Changing a minibinder against a Gemmatimonas four helix bundle protein

The target is a four helix bundle protein from Gemmatimonas.

Target sequence: MGALPFGMPNHFDLRVYDAACQLSTVVIDSLDHCECNRVPGLRAQLISSVGSIAANTSEGAGRGTTAQFLNQLRIALGSANETRTHLMRARNEARLPTKPYFLCDSKALVTARMLASLIRRIEEDEARKKNERS

Starting binder: MSKEELIKKLLSAIERLKKLAEKEPTEETTEEGFKILKEIRDIIQEMLDDLTDEEVEDFIKGYKDFLDAQEAGDKEKMKEAVEELLEAYEKITQ

Computed backbone of the complex, before any changes:
């Protein structure tokens, strides 16, 4: 009954997945305000990195061991940070306006912080379970 | 929603964040912080046409500073970030 909650939703896990999905929406919408063709590959990189966040949050929750879940969450965190990098490139090099940039970057930052917090919580829970079993 | 109603909701959310910043950092307070910051962001998003870029940037700074402080578990920096948000709020109500 104290089994590992792979794929088992809890309040925090649902909020992270929801955050990643909302981020994808605002990033895709922001592309209408961006001259992304000025920077080769930028549109594809943005779509790919933001899509990777939700995908890695969803896949980890449904599969494998705690270690596999943590690995997927770490990939999602890296993708959130990559999305922030590409958003800054869009602003600096492809004329993304300040307000669309704010909408996207603020969601990406919150998503990254939520992922970091979830990873830390799982690591702490695993350390506690290890100590209690011994 | 009217600008006046949004401004009242914004102050209410910032005041709740202020009370949160006085508590010891825990998993529960961290989750509540994310929730309140999302509320603040949603309010600013609805008001974007009524704000200057400078006013938006002021909220970005306070917003980011709170998230960074919360991740670090730094109560004093969380309180400072709340004061930044209150200052941004006061500018838009003047």
């Amino acid at each position: 009954m104290g089994a590992l909650p792979f794929g088992m939703p809890n309040h925090f896990d649902l909020r992270v997945y929801d955050a990643a999905c909302q981020l994808s929406t605002v990033v895709i919408d922001s592309l209408d305000h961006c001259e992304c063709n000025r920077v080769p590959g930028l549109r594809a990189q943005l779509i790919s990195s933001v899509g990777s966040i939700a995908a890695n949050t969803s896949e980890g929750a449904g599969r494998g061991t705690t270690a596999q879940f943590l690995n997927q969450l770490r990939i999602a965190l890296g993708s959130a940070n990559e999305t922030r990098t590409h958003l800054m490139r869009a602003r600096n090099e492809a004329r993304l306006p300040t307000k669309p940039y704010f909408l996207c970057d603020s969601k990406a930052l919150v998503t990254a912080r939520m992922l970091a917090s979830l990873i830390r919580r799982i690591e702490e829970d695993e350390a506690r379970k290890k100590n209690e079993r011994s | 929603m009217s600008k006046e109603e949004l401004i009242k909701k914004l102050l209410s959310a910032i005041e709740r964040l202020k009370k949160l910043a006085e508590k010891e950092p825990t998993e529960e307070t961290t989750e509540e912080g994310f929730k309140i910051l999302k509320e603040i962001r949603d309010i600013i998003q609805e008001m974007l046409d009524d704000l200057t870029d400078e006013e938006v940037e002021d909220f970005i700074k306070g917003y980011k500073d709170f998230l960074d402080a919360q991740e670090a578990g730094d109560k004093e920096k969380m309180k400072e970030a709340v004061e930044e948000l209150l200052e941004a709020y006061e500018k838009i109500t003047q």

Every structure and binding outcome here is a computed prediction, and none has been measured.

1. Binder Lys35 changes to Leu and Gln45 to His. Lys35 has no steady contact, while Gln45 rests against target Leu103. Do these helix 2 changes favour predicted binding or disfavour it?

Result: They disfavour it, and the starting design remains the running best. The mutant cannot be placed on the target with confidence, so no contacts explain the loss.

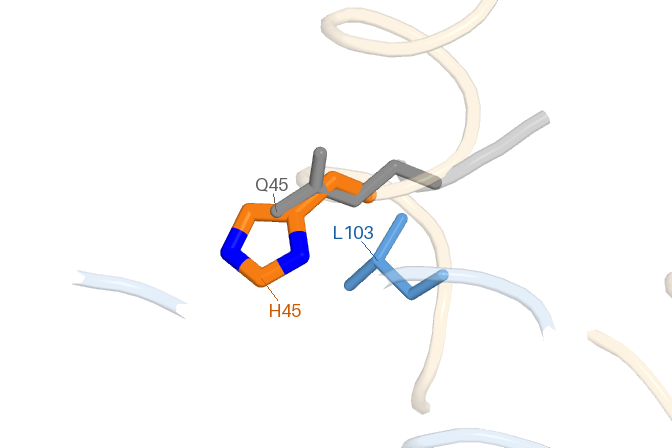
Gln45 to His near target Leu103, with the old side chain gray, the new one orange and target residues blue. Each close-up shows one of several predicted models, with close polar atoms joined by dashes; only those that persist from model to model count as bonds in the text.

2. Binder Tyr63, on helix 3, lies against target Ser106. Is predicted binding preserved, improved or reduced following Tyr63 to Arg?

Result: Reduced, and the change is dropped. Again the model finds no reliable placement. Possibly a flexible, charged chain cannot replace the ring's broad packing surface.

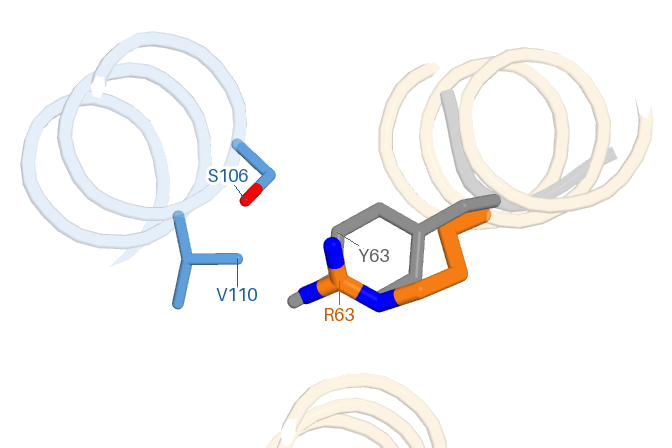
Tyr63 to Arg, laid onto the earlier design's pose, with target Ser106 and Val110.

3. Binder Lys35 changes to Glu and Leu48 to Phe. Lys35 has no steady partner; Leu48, on helix 2, touches target Lys99 and Leu103 and makes a backbone hydrogen bond to Lys99. In the model, does this tighten or loosen the complex?

Result: It tightens the complex greatly, and this mutant becomes the running best. Glu35 forms a salt bridge with target Arg15, and Phe48 keeps the leucine's contacts. Elsewhere, binder Lys64 pairs with target Asp105, while binder Arg41 loses its hydrogen bonds. The new charge pairing plausibly helps, though neither change is tested alone.

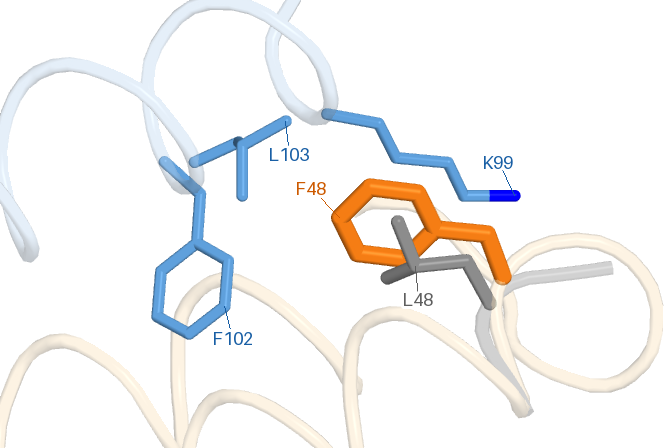
Leu48 to Phe with target Lys99, Phe102 and Leu103.

4. On binder helix 3, Glu54 changes to Asp and Ile60 to Arg. Glu54 has no steady contact, and Ile60 leans on target Phe102. Does the pair favour predicted binding or disfavour it?

Result: It favours it, and both changes join the running best. Arg60 keeps Phe102, reaches target Tyr101 and forms a salt bridge with target Asp105, despite nearing the like charge of Arg91. Asp54 makes no steady contact. Arginine's long stem and charged tip may suit an aromatic ring beside an acid, but its effect is not isolated.

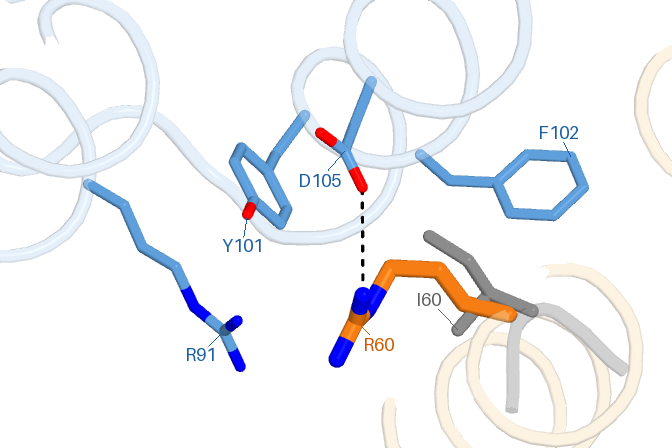
Ile60 to Arg with target Arg91, Tyr101, Phe102 and Asp105.

5. Binder Arg41, on helix 2, touches target Phe102, Leu103, Ser106 and Lys107, close to that lysine's positive charge. Is predicted binding preserved, improved or reduced following Arg41 to Ile?

Result: Improved, giving a new running best. Ile41 sits against Ser106 and Lys107, and neighbouring binder Asp42 gains a salt bridge with Lys107. Removing the repulsion probably outweighs the lost packing.

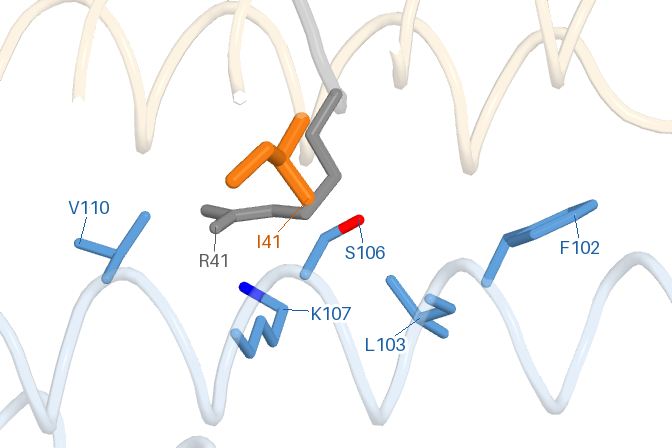
Arg41 to Ile with target Phe102, Leu103, Ser106, Lys107 and Val110.

6. Binder Lys38, on helix 2, lies across target Val110 and Met114. In the model, does Lys38 to Leu tighten or loosen the complex?

Result: Neither; the modelled complex is about as stable, and the running best stands. Leu38 touches the same residues, suggesting that lysine's hydrocarbon stem already serves this nonpolar patch.

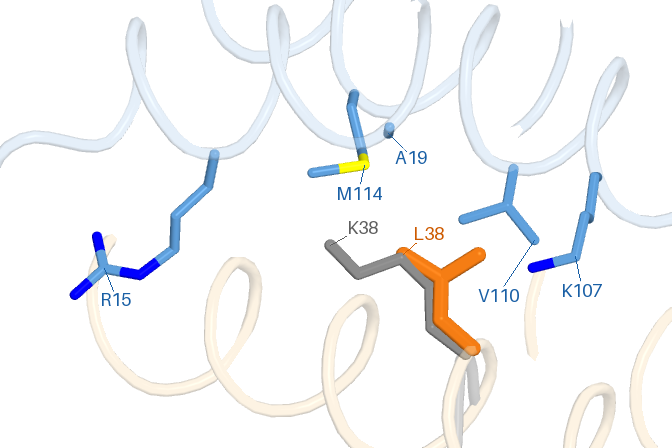
Lys38 to Leu with target Arg15, Ala19, Lys107, Val110 and Met114.

7. Binder Thr30 changes to Lys and Glu71 to Asp. Thr30, on helix 2, grazes target Ser117; Glu71, on helix 3, forms a salt bridge with target Arg120. Does the pair favour predicted binding or disfavour it?

Result: Neither, it seems, and neither change is kept. Lys30 brings a like charge near Arg120, while the shorter Asp71 loses the bridge and only brushes target Arg113. Both look unfavourable, so these positions may carry little weight.

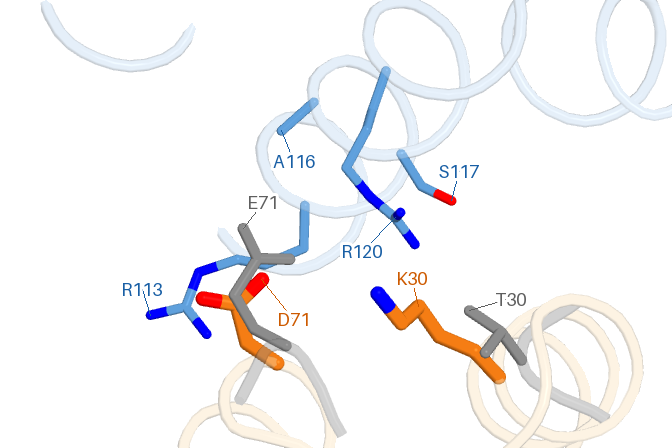
Glu71 to Asp and Thr30 to Lys with target Arg113, Ala116, Ser117 and Arg120.

8. Binder Phe48 changes back to Leu, and loop residue Leu51 changes to Ile. Both make backbone hydrogen bonds to target Lys99, and Phe48 also presses against Lys99 and Leu103. Is predicted binding preserved, improved or reduced?

Result: Preserved, and the running best stays. The hydrogen bonds survive, although Leu48 no longer reaches Leu103. The ring appears dispensable, which hints that Glu35 matters more in mutant 3.

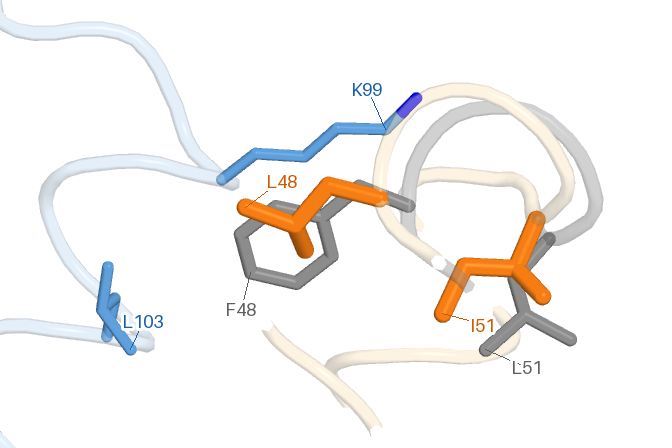
Phe48 to Leu and Leu51 to Ile with target Lys99 and Leu103.

9. Binder Phe34, on helix 2, nestles among target Phe12, Arg113, Met114 and Ser117. In the model, does Phe34 to Ala tighten or loosen the complex?

Result: It loosens the complex and is discarded. Ala34 only skims target Val110 and Met114, and binder Glu27 trades its salt bridge from target Arg121 to Arg120. A methyl group probably leaves the ring's space unfilled.

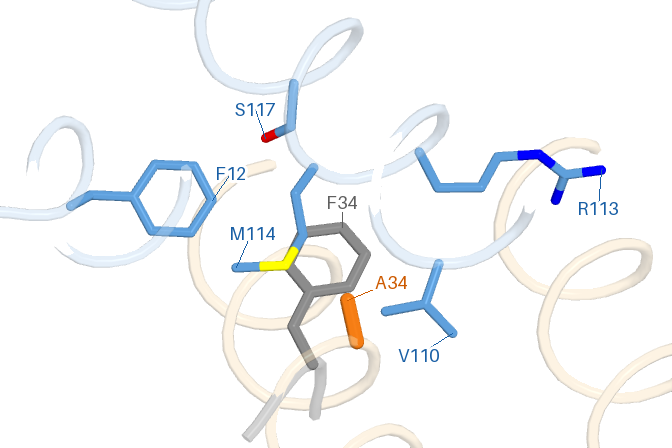
Phe34 to Ala with target Phe12, Val110, Arg113, Met114 and Ser117.

10. Binder Gln45 changes to Leu and Glu57 to Asp. Gln45 touches target Leu103, and Glu57, on helix 3, touches target Phe102. Does the pair favour predicted binding or disfavour it?

Result: It disfavours it, so the running best holds. Leu45 adds contact with Phe102, but Asp57 has no steady partner. Binder Glu35 loses its bridge to target Arg15, and binder Ile41 and Phe48 lose some packing. A local hydrophobic gain may be unsettling the wider fit.

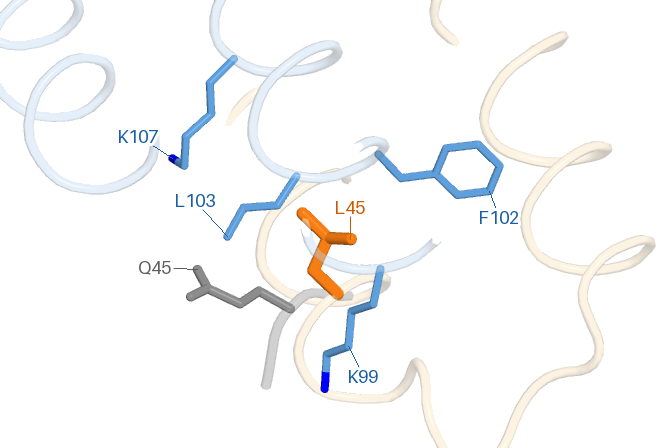
Gln45 to Leu with target Lys99, Phe102, Leu103 and Lys107.

11. On binder helix 3, Val56 changes to Ile and Asp68 to Asn. Val56 meets target Lys99 and Phe102, while Asp68 forms a salt bridge with target Arg113. Is predicted binding preserved, improved or reduced?

Result: Preserved, with neither change carried forward. Ile56 keeps the same neighbours and Asn68 hydrogen-bonds to Arg113, so a neutral polar partner may suffice there.

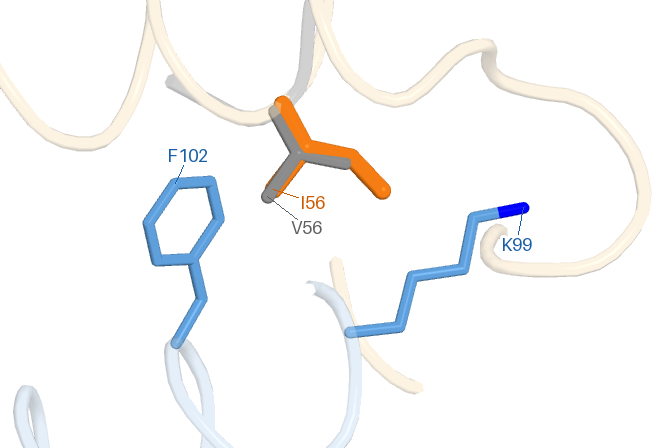
Val56 to Ile with target Lys99 and Phe102.

12. Binder Ile41 changes to Leu and Glu57 to Asp. Ile41 contacts target Ser106 and Lys107, and Glu57 contacts target Phe102. In the model, does this tighten or loosen the complex?

Result: Neither; the modelled complex holds about as well, and the running best remains. Leu41 adds target Leu103, and Asp57 keeps Phe102. Either aliphatic residue seems to suit position 41, and tolerance of Asp57 here casts suspicion on Leu45 in mutant 10.

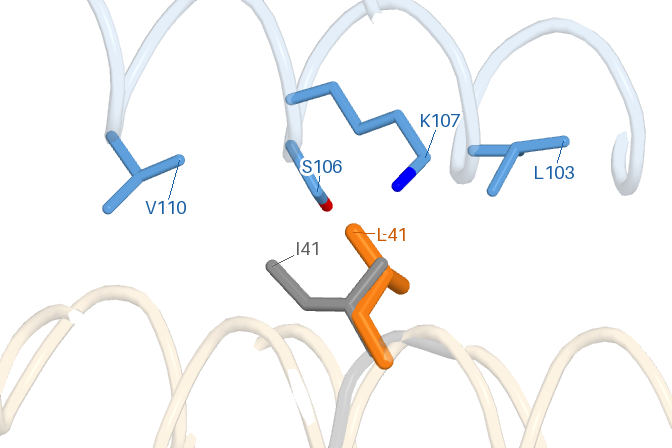
Ile41 to Leu with target Leu103, Ser106, Lys107 and Val110.

13. Binder Gln45 changes to Leu and Leu67 to Phe. Gln45 touches target Leu103; Leu67, on helix 3, fits against target Leu109, Val110 and Arg113, with a backbone hydrogen bond to Arg113. Does the pair favour predicted binding or disfavour it?

Result: It strongly disfavours it and is dropped. Phe67 keeps the neighbours but not the hydrogen bond. Leu45 again reaches target Phe102, while binder Phe48 loses target Leu103 and its bond to Lys99. The larger ring may compound a poor fit at position 45, though the effects are not separated.

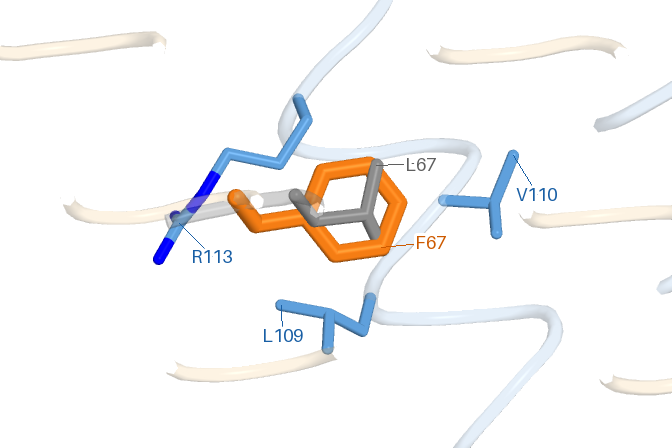
Leu67 to Phe with target Leu109, Val110 and Arg113.

14. Binder Phe34 changes to Glu and Arg60 to Phe. Phe34 sits among target Phe12, Arg113, Met114 and Ser117. Arg60 touches target Phe102 and pairs with Asp105, near the like charge of Arg84. Is predicted binding preserved, improved or reduced?

Result: Greatly reduced, and the running best is retained. Glu34 bridges to target Arg15 and touches Val110 and Met114, but leaves Phe12, Arg113 and Ser117. Phe60 lies against Phe102, Asp105 and Ser106 without a salt bridge. Losing the ring at 34 probably hurts, as in mutant 9, and the lost charge at 60 may add to it.

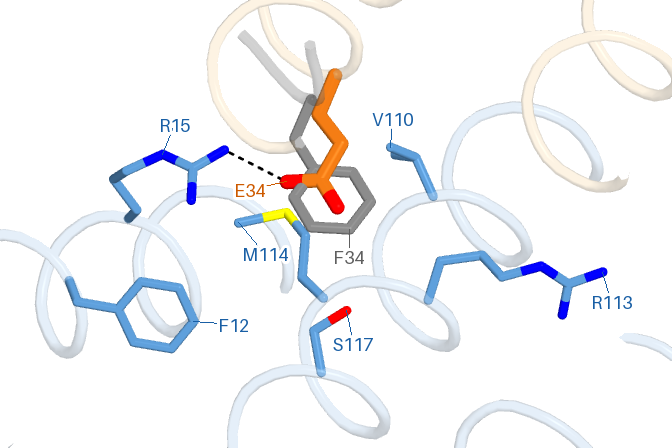
Phe34 to Glu with target Phe12, Arg15, Val110, Arg113, Met114 and Ser117.

15. Binder Tyr89, on helix 4, has no steady target contact. In the model, does Tyr89 to His tighten or loosen the complex?

Result: Neither; the modelled complex is essentially unchanged, and Tyr89 stays. His89 also lies away from the target, which likely explains the indifference.

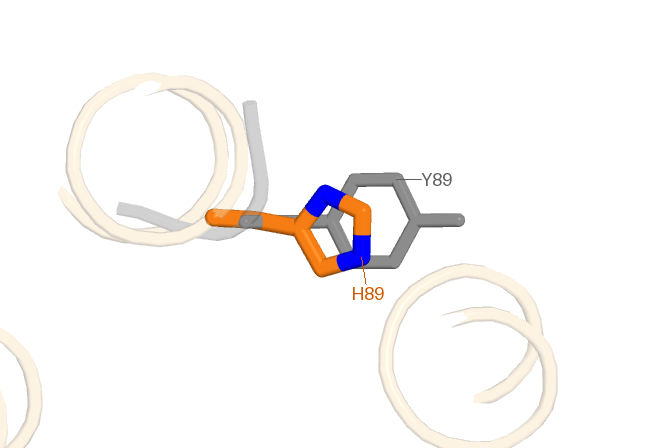
Tyr89 to His, with no target residue close enough to draw.

16. Binder Gln45 rests against target Leu103. Does Gln45 to Glu favour predicted binding or disfavour it?

Result: Neither, it seems, so Gln45 stays. Glu45 has nearly the same shape and keeps the contact, while its charge finds no salt bridge.

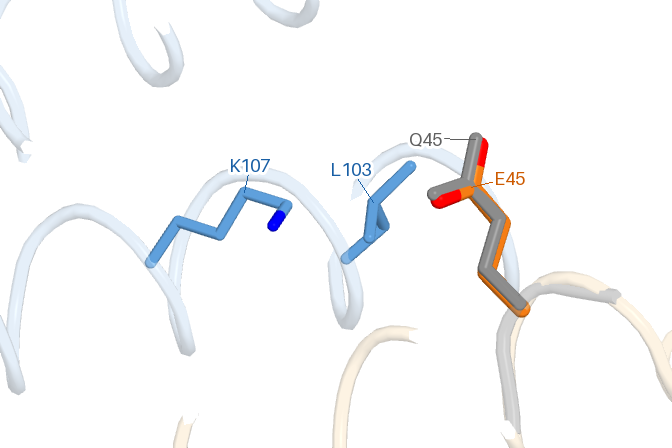
Gln45 to Glu with target Leu103 and Lys107.

17. Binder Lys8 changes to Glu and Gln45 to Glu. Lys8, on helix 1, has no steady contact, and Gln45 touches target Leu103. Is predicted binding preserved, improved or reduced?

Result: Preserved, and neither change is kept. Glu45 again meets Leu103, and Glu8 is probably too remote to matter.

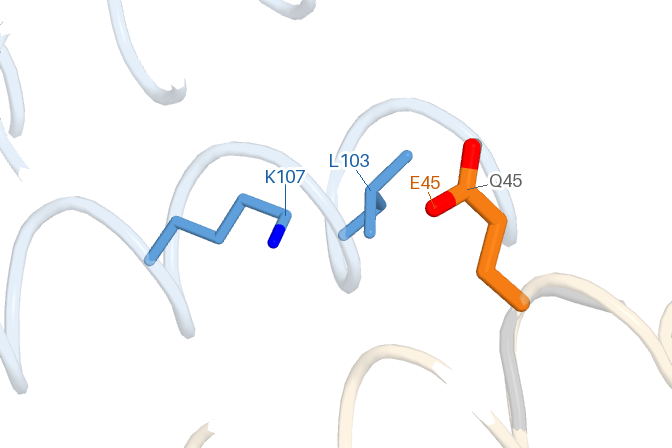
Gln45 to Glu in this double mutant, with target Leu103 and Lys107.

The overall best is mutant 5, which carries Lys35 to Glu, Arg41 to Ile, Leu48 to Phe, Glu54 to Asp and Ile60 to Arg. Its interface is confidently modelled, and its predicted binding is far better than the starting design's.

Final binder: MSKEELIKKLLSAIERLKKLAEKEPTEETTEEGFEILKEIIDIIQEMFDDLTDDEVEDFRKGYKDFLDAQEAGDKEKMKEAVEELLEAYEKITQ

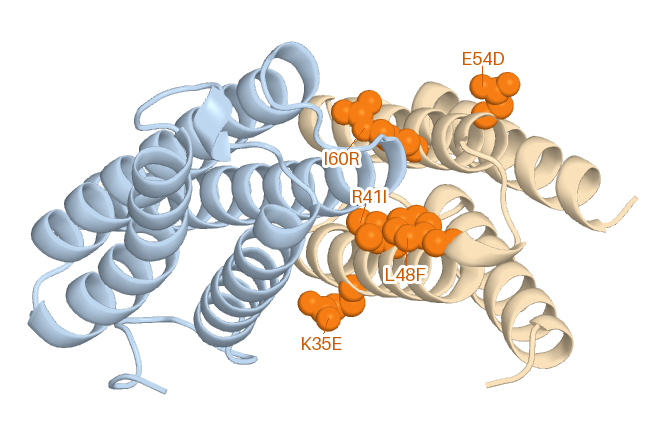
The whole final complex, with the target pale blue, the binder pale orange and side chains that differ from the start as orange spheres.

For this target, the predictions favour nonpolar packing from binder helices 2 and 3, supported by complementary charges. They favour a large ring at binder position 34 against target Phe12 and Met114, Tyr63 against target Ser106, and Ile or Leu at 41 beside target Lys107. The best design also sets Leu67 against target Leu109 and Val110, Glu35 opposite target Arg15, and Arg60 between target Phe102 and Asp105, though none of these is tested alone. Position 45 accepts Gln or Glu, and the conservative changes tried at 48, 51, 56 and 68 matter little.

The predictions argue against shrinking Phe34 or putting arginine at 41 or 63. Leu or His at 45, Glu at 34, and Phe at 60 or 67 also warrant caution, since they appear only in paired changes predicted to weaken binding.